A single tryptophan, the only one in the bacterial flagellar secretion chaperone FliS, marked the site considered here, a largely helical surface of leucines and isoleucines bordered by charged residues and loops. The binder was a nanobody. Its complexes with FliS were computed rather than measured, and every statement about binding came from a predicted assessment of the interface.

Target sequence: MYTSLNRRAASAYAQVGVQSSVDGASPHQLIQLLFDALEKALNAAKGALQRGDIGEKGVQIGKAVRILEEGLKASVNPDEGGELAQNLISVYDYSITQLTLANLRNDAALLQSAQDVLAPIANGWRDIANTPAVAGT

Starting nanobody: EVQLLESGGGEVQPGGSLRLSCAASGFTVSSYAMSWYRQAPGKQREWVSVIIGEIITFYAESVKGRFTISRDNAKNTLYLQMSSLRAEDTAVYYCAKIDLNGFRHRAYWGQGTLVTVKP

Numbering ran sequentially along each chain, following no antibody scheme. At the start, the binder's CDR2 loop lay against FliS Leu33, Leu34, Arg66 and Ile67, while CDR3 reached FliS Val16, Pro27 and Asn77. Each variant was built on and compared with the template, the best design up to that point.

The first variant changed glycine 102 to isoleucine and histidine 105 to methionine, both in CDR3. The glycine had only grazed FliS Val16, Ser75 and Asn77, and the histidine had rested on FliS Pro27. This variant scored far above the starting design and became the template. In a shifted pose, Ile102 met target Tyr13, Val16, Ile31 and Trp125 and formed a backbone hydrogen bond with Ser75, while Met105 touched target Pro27 and Trp125. Binder Ile98, Leu100 and Asn101 also gained contacts. Burying more nonpolar surface probably helped, though neither substitution could be credited alone.

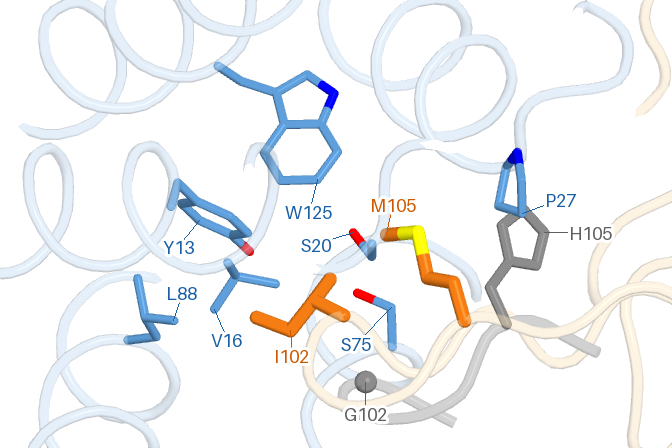
Glycine 102 to isoleucine and histidine 105 to methionine, with old side chains gray, new ones orange, and target residues including Pro27, Ser75 and Trp125 blue. The close-ups each come from a single predicted structure, whose polar contacts are dashed; some don't hold up in repeat predictions, and the text doesn't count them.

Next, in CDR3, came phenylalanine 103 to threonine and methionine 105 to lysine. The phenylalanine had lain against FliS Val16, Val76, Glu80, Gly81, Leu84 and Ala85, and the methionine against Pro27 and Trp125. The calculation strongly disfavored the pair and gave no reliable pose. Smaller or charged replacements plausibly suited these largely nonpolar contacts poorly.

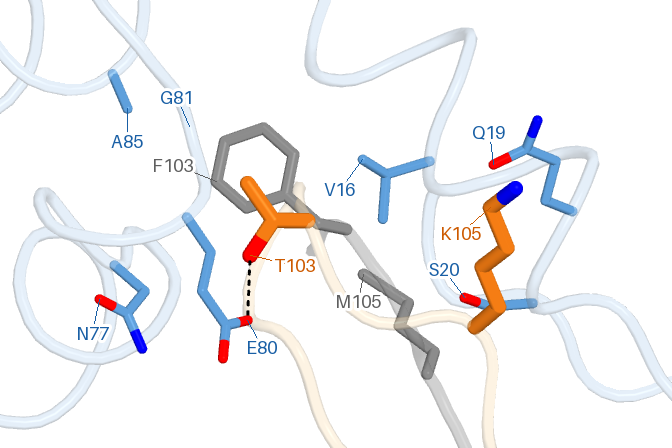
Phenylalanine 103 to threonine and methionine 105 to lysine, with target Val16, Glu80 and Ala85.

Isoleucine 56 to leucine in CDR2 was combined with leucine 100 to glycine in CDR3. Ile56 had touched FliS Leu34 and Ile67, and Leu100 had covered FliS Leu30 and Ile31. The variant scored far below the template. Leu56 kept only target Ile67, Gly100 made no lasting contact, and binder Met105 lost target Trp125. Removing a side chain and loosening the loop may have uncovered the hydrophobic helix face.

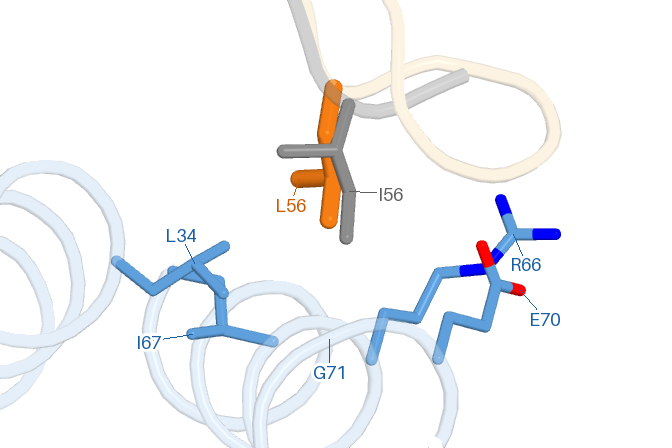
Isoleucine 56 to leucine, with target Leu34, Arg66 and Ile67.

Another variant changed leucine 100 to glutamine and phenylalanine 103 to leucine, altering the CDR3 residues on FliS Leu30 and Ile31 and on the patch around Leu84. By the model, it was far less likely to bind. It could not be placed with confidence, so the cost of burying an amide or losing a ring remained conjecture.

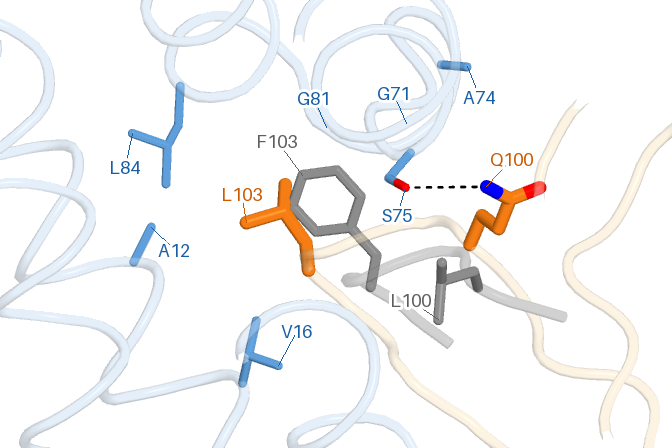
Leucine 100 to glutamine and phenylalanine 103 to leucine, with target Val16, Ser75 and Leu84.

Isoleucine 56 to lysine and leucine 100 to tyrosine replaced the side chains that met FliS Leu34 and Ile67, and Leu30 and Ile31, respectively. The result scored far below the template, with no dependable arrangement of the chains. A charge and a bulky phenol may both have been awkward on this aliphatic surface.

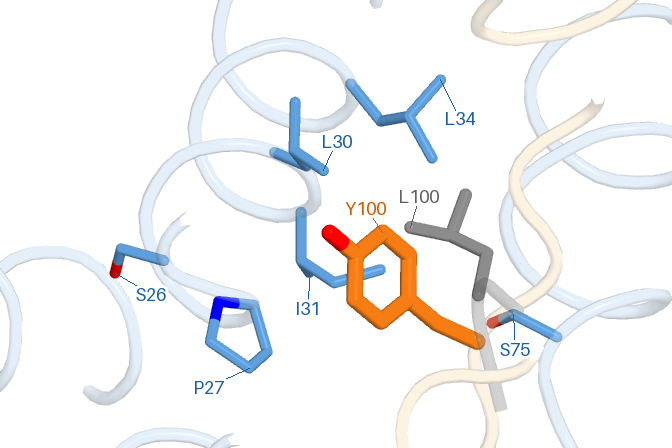
Leucine 100 to tyrosine, with target Pro27, Leu30 and Ile31.

Isoleucine 55 to aspartate in CDR2 came with alanine 107 to glutamate in CDR3. The isoleucine had leaned on FliS Arg66, whereas the alanine had no consistent partner. The calculation favored this variant, and both substitutions were carried forward in the new template. Asp55 formed a salt bridge with target Arg66, which binder Glu54 gave up, and Glu107 merely brushed target Pro27. In the framework, Tyr37 reached FliS Val22 and Arg45 made a backbone hydrogen bond with FliS Asp23, although binder Ile56 lost target Leu34. Pairing a carboxylate with the arginine was a plausible benefit, but it was not tested alone.

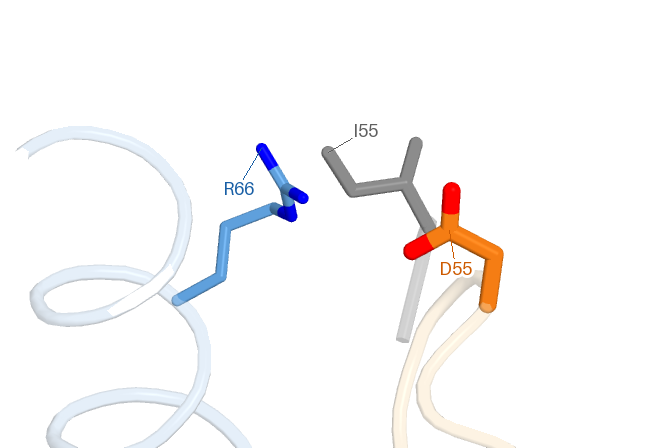
Isoleucine 55 to aspartate, with target Arg66.

Leucine 100 to valine was then paired with phenylalanine 103 to tyrosine. In this template, the leucine covered FliS Leu30 and Ile31, and the phenylalanine met Glu80, Gly81, Leu84 and Ala85. The model rated the variant much less likely to bind. Val100 only skimmed the target, Tyr103 retained just FliS Gly81, and binder Ile102 lost target Ile31 and Trp125. Even a shorter branch and an added hydroxyl apparently sufficed to unseat the loop.

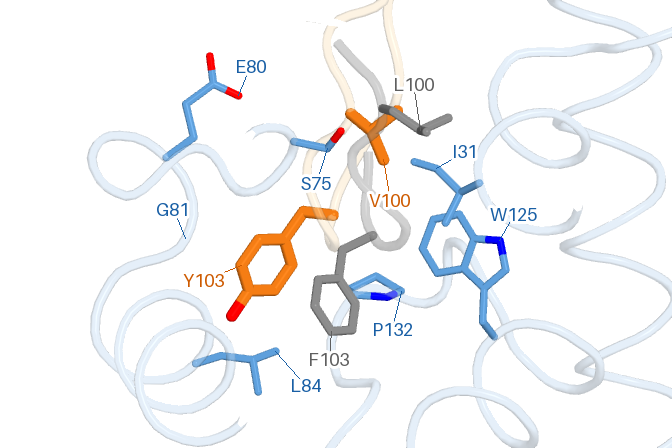
Leucine 100 to valine and phenylalanine 103 to tyrosine, with the old binder laid onto the new pose near target Ile31, Gly81 and Leu84.

Phenylalanine 58 to alanine in CDR2 accompanied leucine 100 to glycine. The ring had sat on FliS Leu33, Leu34 and Ala37, along the helix from the leucine's partners, Leu30 and Ile31. This combination was heavily disfavored by the calculation. No trustworthy pose emerged, perhaps because both loops had lost their hold on the same helix.

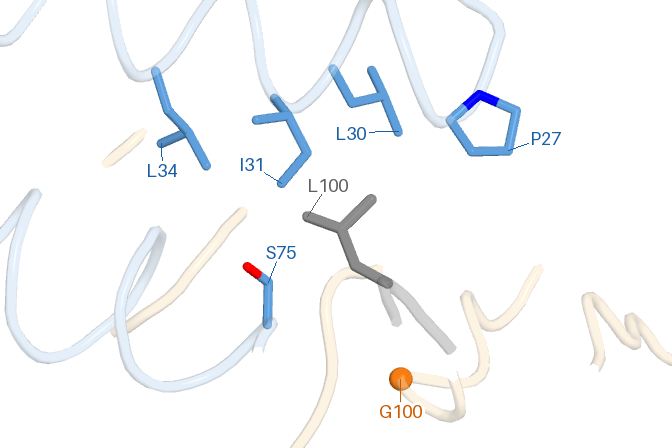
Leucine 100 to glycine, with the variant laid onto the template's pose near target Leu30, Ile31 and Leu34.

Isoleucine 56 to valine was tried with arginine 104 to lysine in CDR3. The isoleucine had contacted FliS Ile67, and the arginine had formed a salt bridge with FliS Glu80. The variant scored far below the template. Lys104 preserved the bridge, while Val56 lost target Ile67 and only grazed Leu34 and Glu70. The shorter reach at position 56 was a possible cause, although the contacts hardly explained so large a drop.

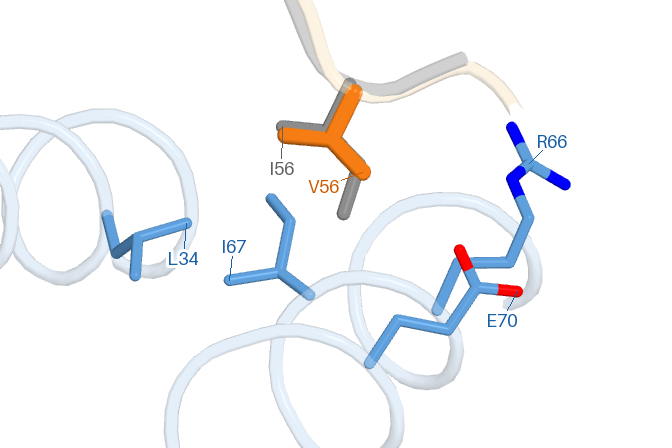
Isoleucine 56 to valine, with target Leu34, Ile67 and Glu70.

Isoleucine 102 to valine and methionine 105 to valine followed. Ile102 had engaged FliS Ile31, Trp125 and the Ser75 backbone, and Met105 had rested on FliS Pro27. Binding was far less likely, by the model. Val102 kept target Ile31 and the hydrogen bond but lost Trp125, Val105 kept target Pro27, and both touched FliS Tyr13. Those new contacts seemingly could not make up for the tryptophan.

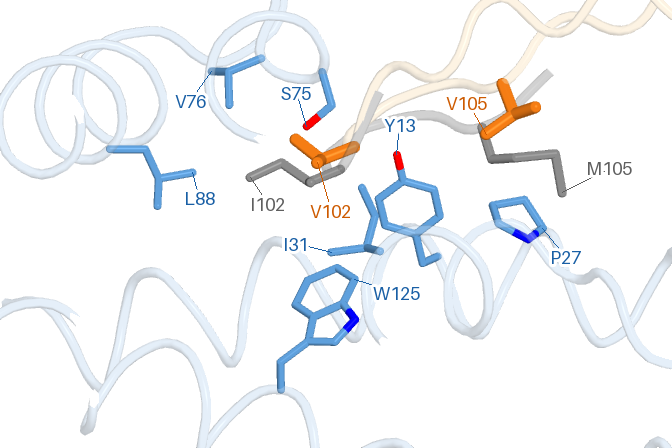
Isoleucine 102 to valine and methionine 105 to valine, with target Tyr13, Pro27, Ile31 and Trp125.

Glutamate 54 to arginine in CDR2 was joined by isoleucine 98 to proline in CDR3. The glutamate had shared a backbone hydrogen bond with FliS Glu70 despite their like charges, and the isoleucine had touched FliS Leu30. The calculation strongly disfavored the variant. Arg54 gained a salt bridge with target Glu70 but approached the positive Arg66. Pro98 still met target Leu30, yet binder Leu100 lost FliS Ile31 and Arg45 lost its bond to FliS Asp23. One repulsion had replaced another, and proline may have distorted the loop.

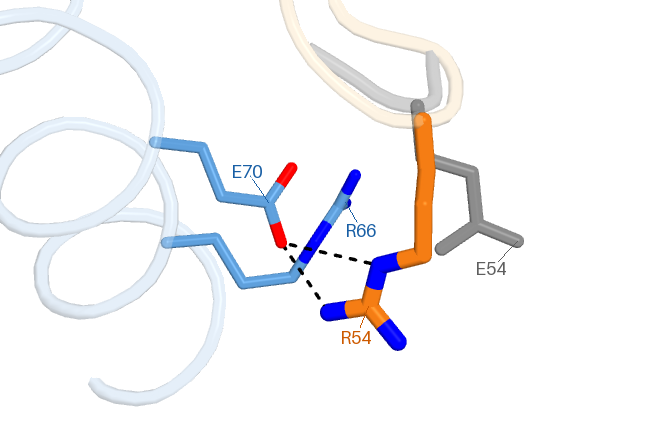
Glutamate 54 to arginine, with target Arg66 and Glu70.

Isoleucine 102 to valine returned alongside methionine 105 to histidine, again replacing the partners of FliS Ile31, Ser75, Trp125 and Pro27. This variant scored below the template. Val102 kept the isoleucine's contacts and added target Tyr13, while His105 met FliS Ser20, Ser26 and Pro27. The loss was smaller than with valine at 105, possibly because histidine let Val102 stay on the target's tryptophan.

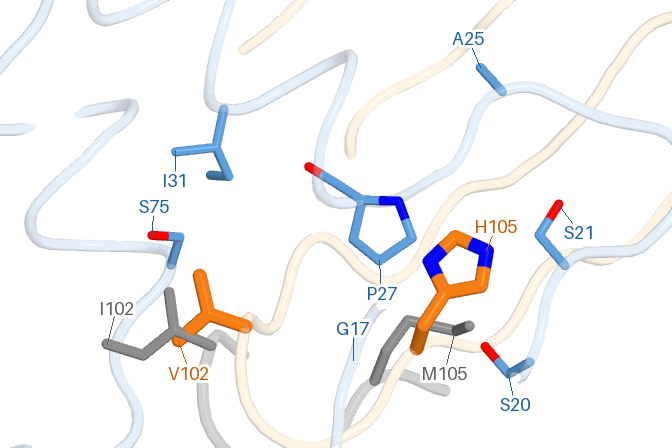
Isoleucine 102 to valine and methionine 105 to histidine, with target Ser20, Pro27 and Ile31.

Within CDR2, valine 50 to leucine was coupled with aspartate 55 to glycine. The valine had rested on FliS Leu30, and the aspartate had paired with FliS Arg66. By the model, the variant was less likely to bind. Leu50 scarcely reached target Leu30, Gly55 had no stable partner, and binder Tyr37 and Arg45 lost their respective links to FliS Val22 and Asp23. The missing salt bridge and a poorer fit could each have contributed.

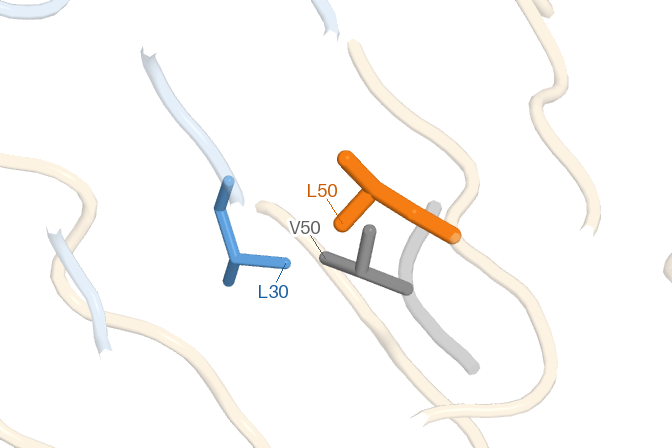
Valine 50 to leucine, with target Leu30.

Aspartate 55 to asparagine and leucine 100 to lysine altered the residues facing FliS Arg66 and the Leu30 and Ile31 pair. The variant scored far below the template. Asn55 made a hydrogen bond to target Arg66 in place of the salt bridge, Lys100 lay against target Ser75, and binder Ile102 lost FliS Trp125. The lysine's charge probably kept it off the nonpolar patch.

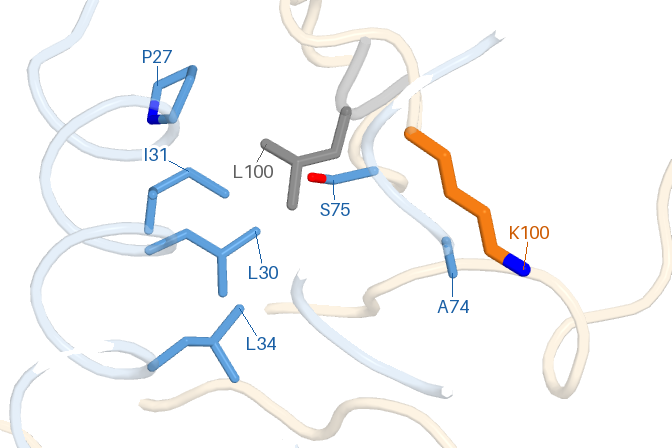
Leucine 100 to lysine, with target Leu30, Ile31 and Ser75.

Phenylalanine 103 to methionine was combined with arginine 104 to glutamine. The ring had spanned FliS Glu80, Gly81, Leu84 and Ala85, and the arginine had bridged to Glu80. The calculation disfavored the pair. Met103 held only target Gly81, Gln104 made no persistent contact, and binder Ile102 left FliS Ile31 and Trp125. The ring and the charge may together have braced their neighbor.

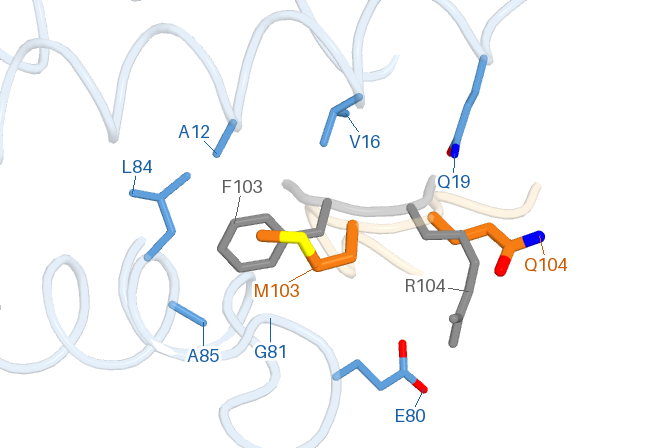
Phenylalanine 103 to methionine and arginine 104 to glutamine, with target Glu80, Gly81 and Leu84.

The best design overall was the sixth variant, carrying isoleucine 55 to aspartate, glycine 102 to isoleucine, histidine 105 to methionine and alanine 107 to glutamate. It scored far above the start, with a moderately confident predicted interface.

Final nanobody: EVQLLESGGGEVQPGGSLRLSCAASGFTVSSYAMSWYRQAPGKQREWVSVIIGEDITFYAESVKGRFTISRDNAKNTLYLQMSSLRAEDTAVYYCAKIDLNIFRMREYWGQGTLVTVKP

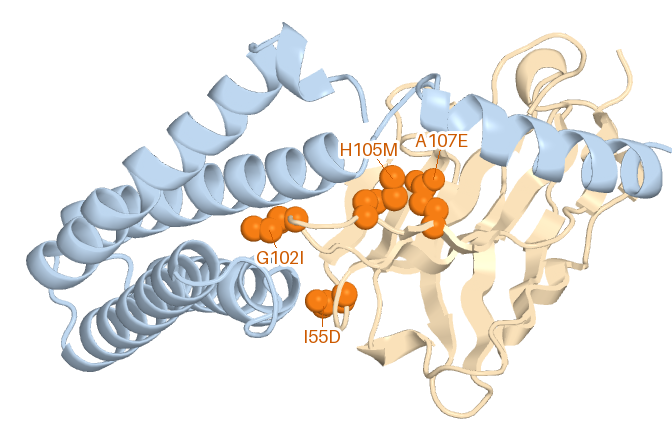
The final complex, with FliS pale blue, the nanobody pale orange, and side chains that differ from the start as orange spheres.

The predictions favored a binder with a closely fitted hydrophobic center. In CDR3, that meant leucine at 100 on FliS Leu30 and Ile31, isoleucine at 102 reaching Trp125, phenylalanine at 103 beside Leu84, and methionine at 105 on Pro27. In CDR2, Val50, Ile56 and Phe58 extended the nonpolar cover, supported by framework contacts around target Val22 and Asp23. At the edges, the favored design offered complementary charges, aspartate at 55 for FliS Arg66 and arginine at 104 for FliS Glu80.

Because substitutions always came in pairs, these preferences were inferences. The most consistent concerned binder Leu100, since every variant replacing it scored far below its template. The predictions argued against shortening the central side chains, placing charged or polar groups among them, or assuming that a similar residue would fit equally well.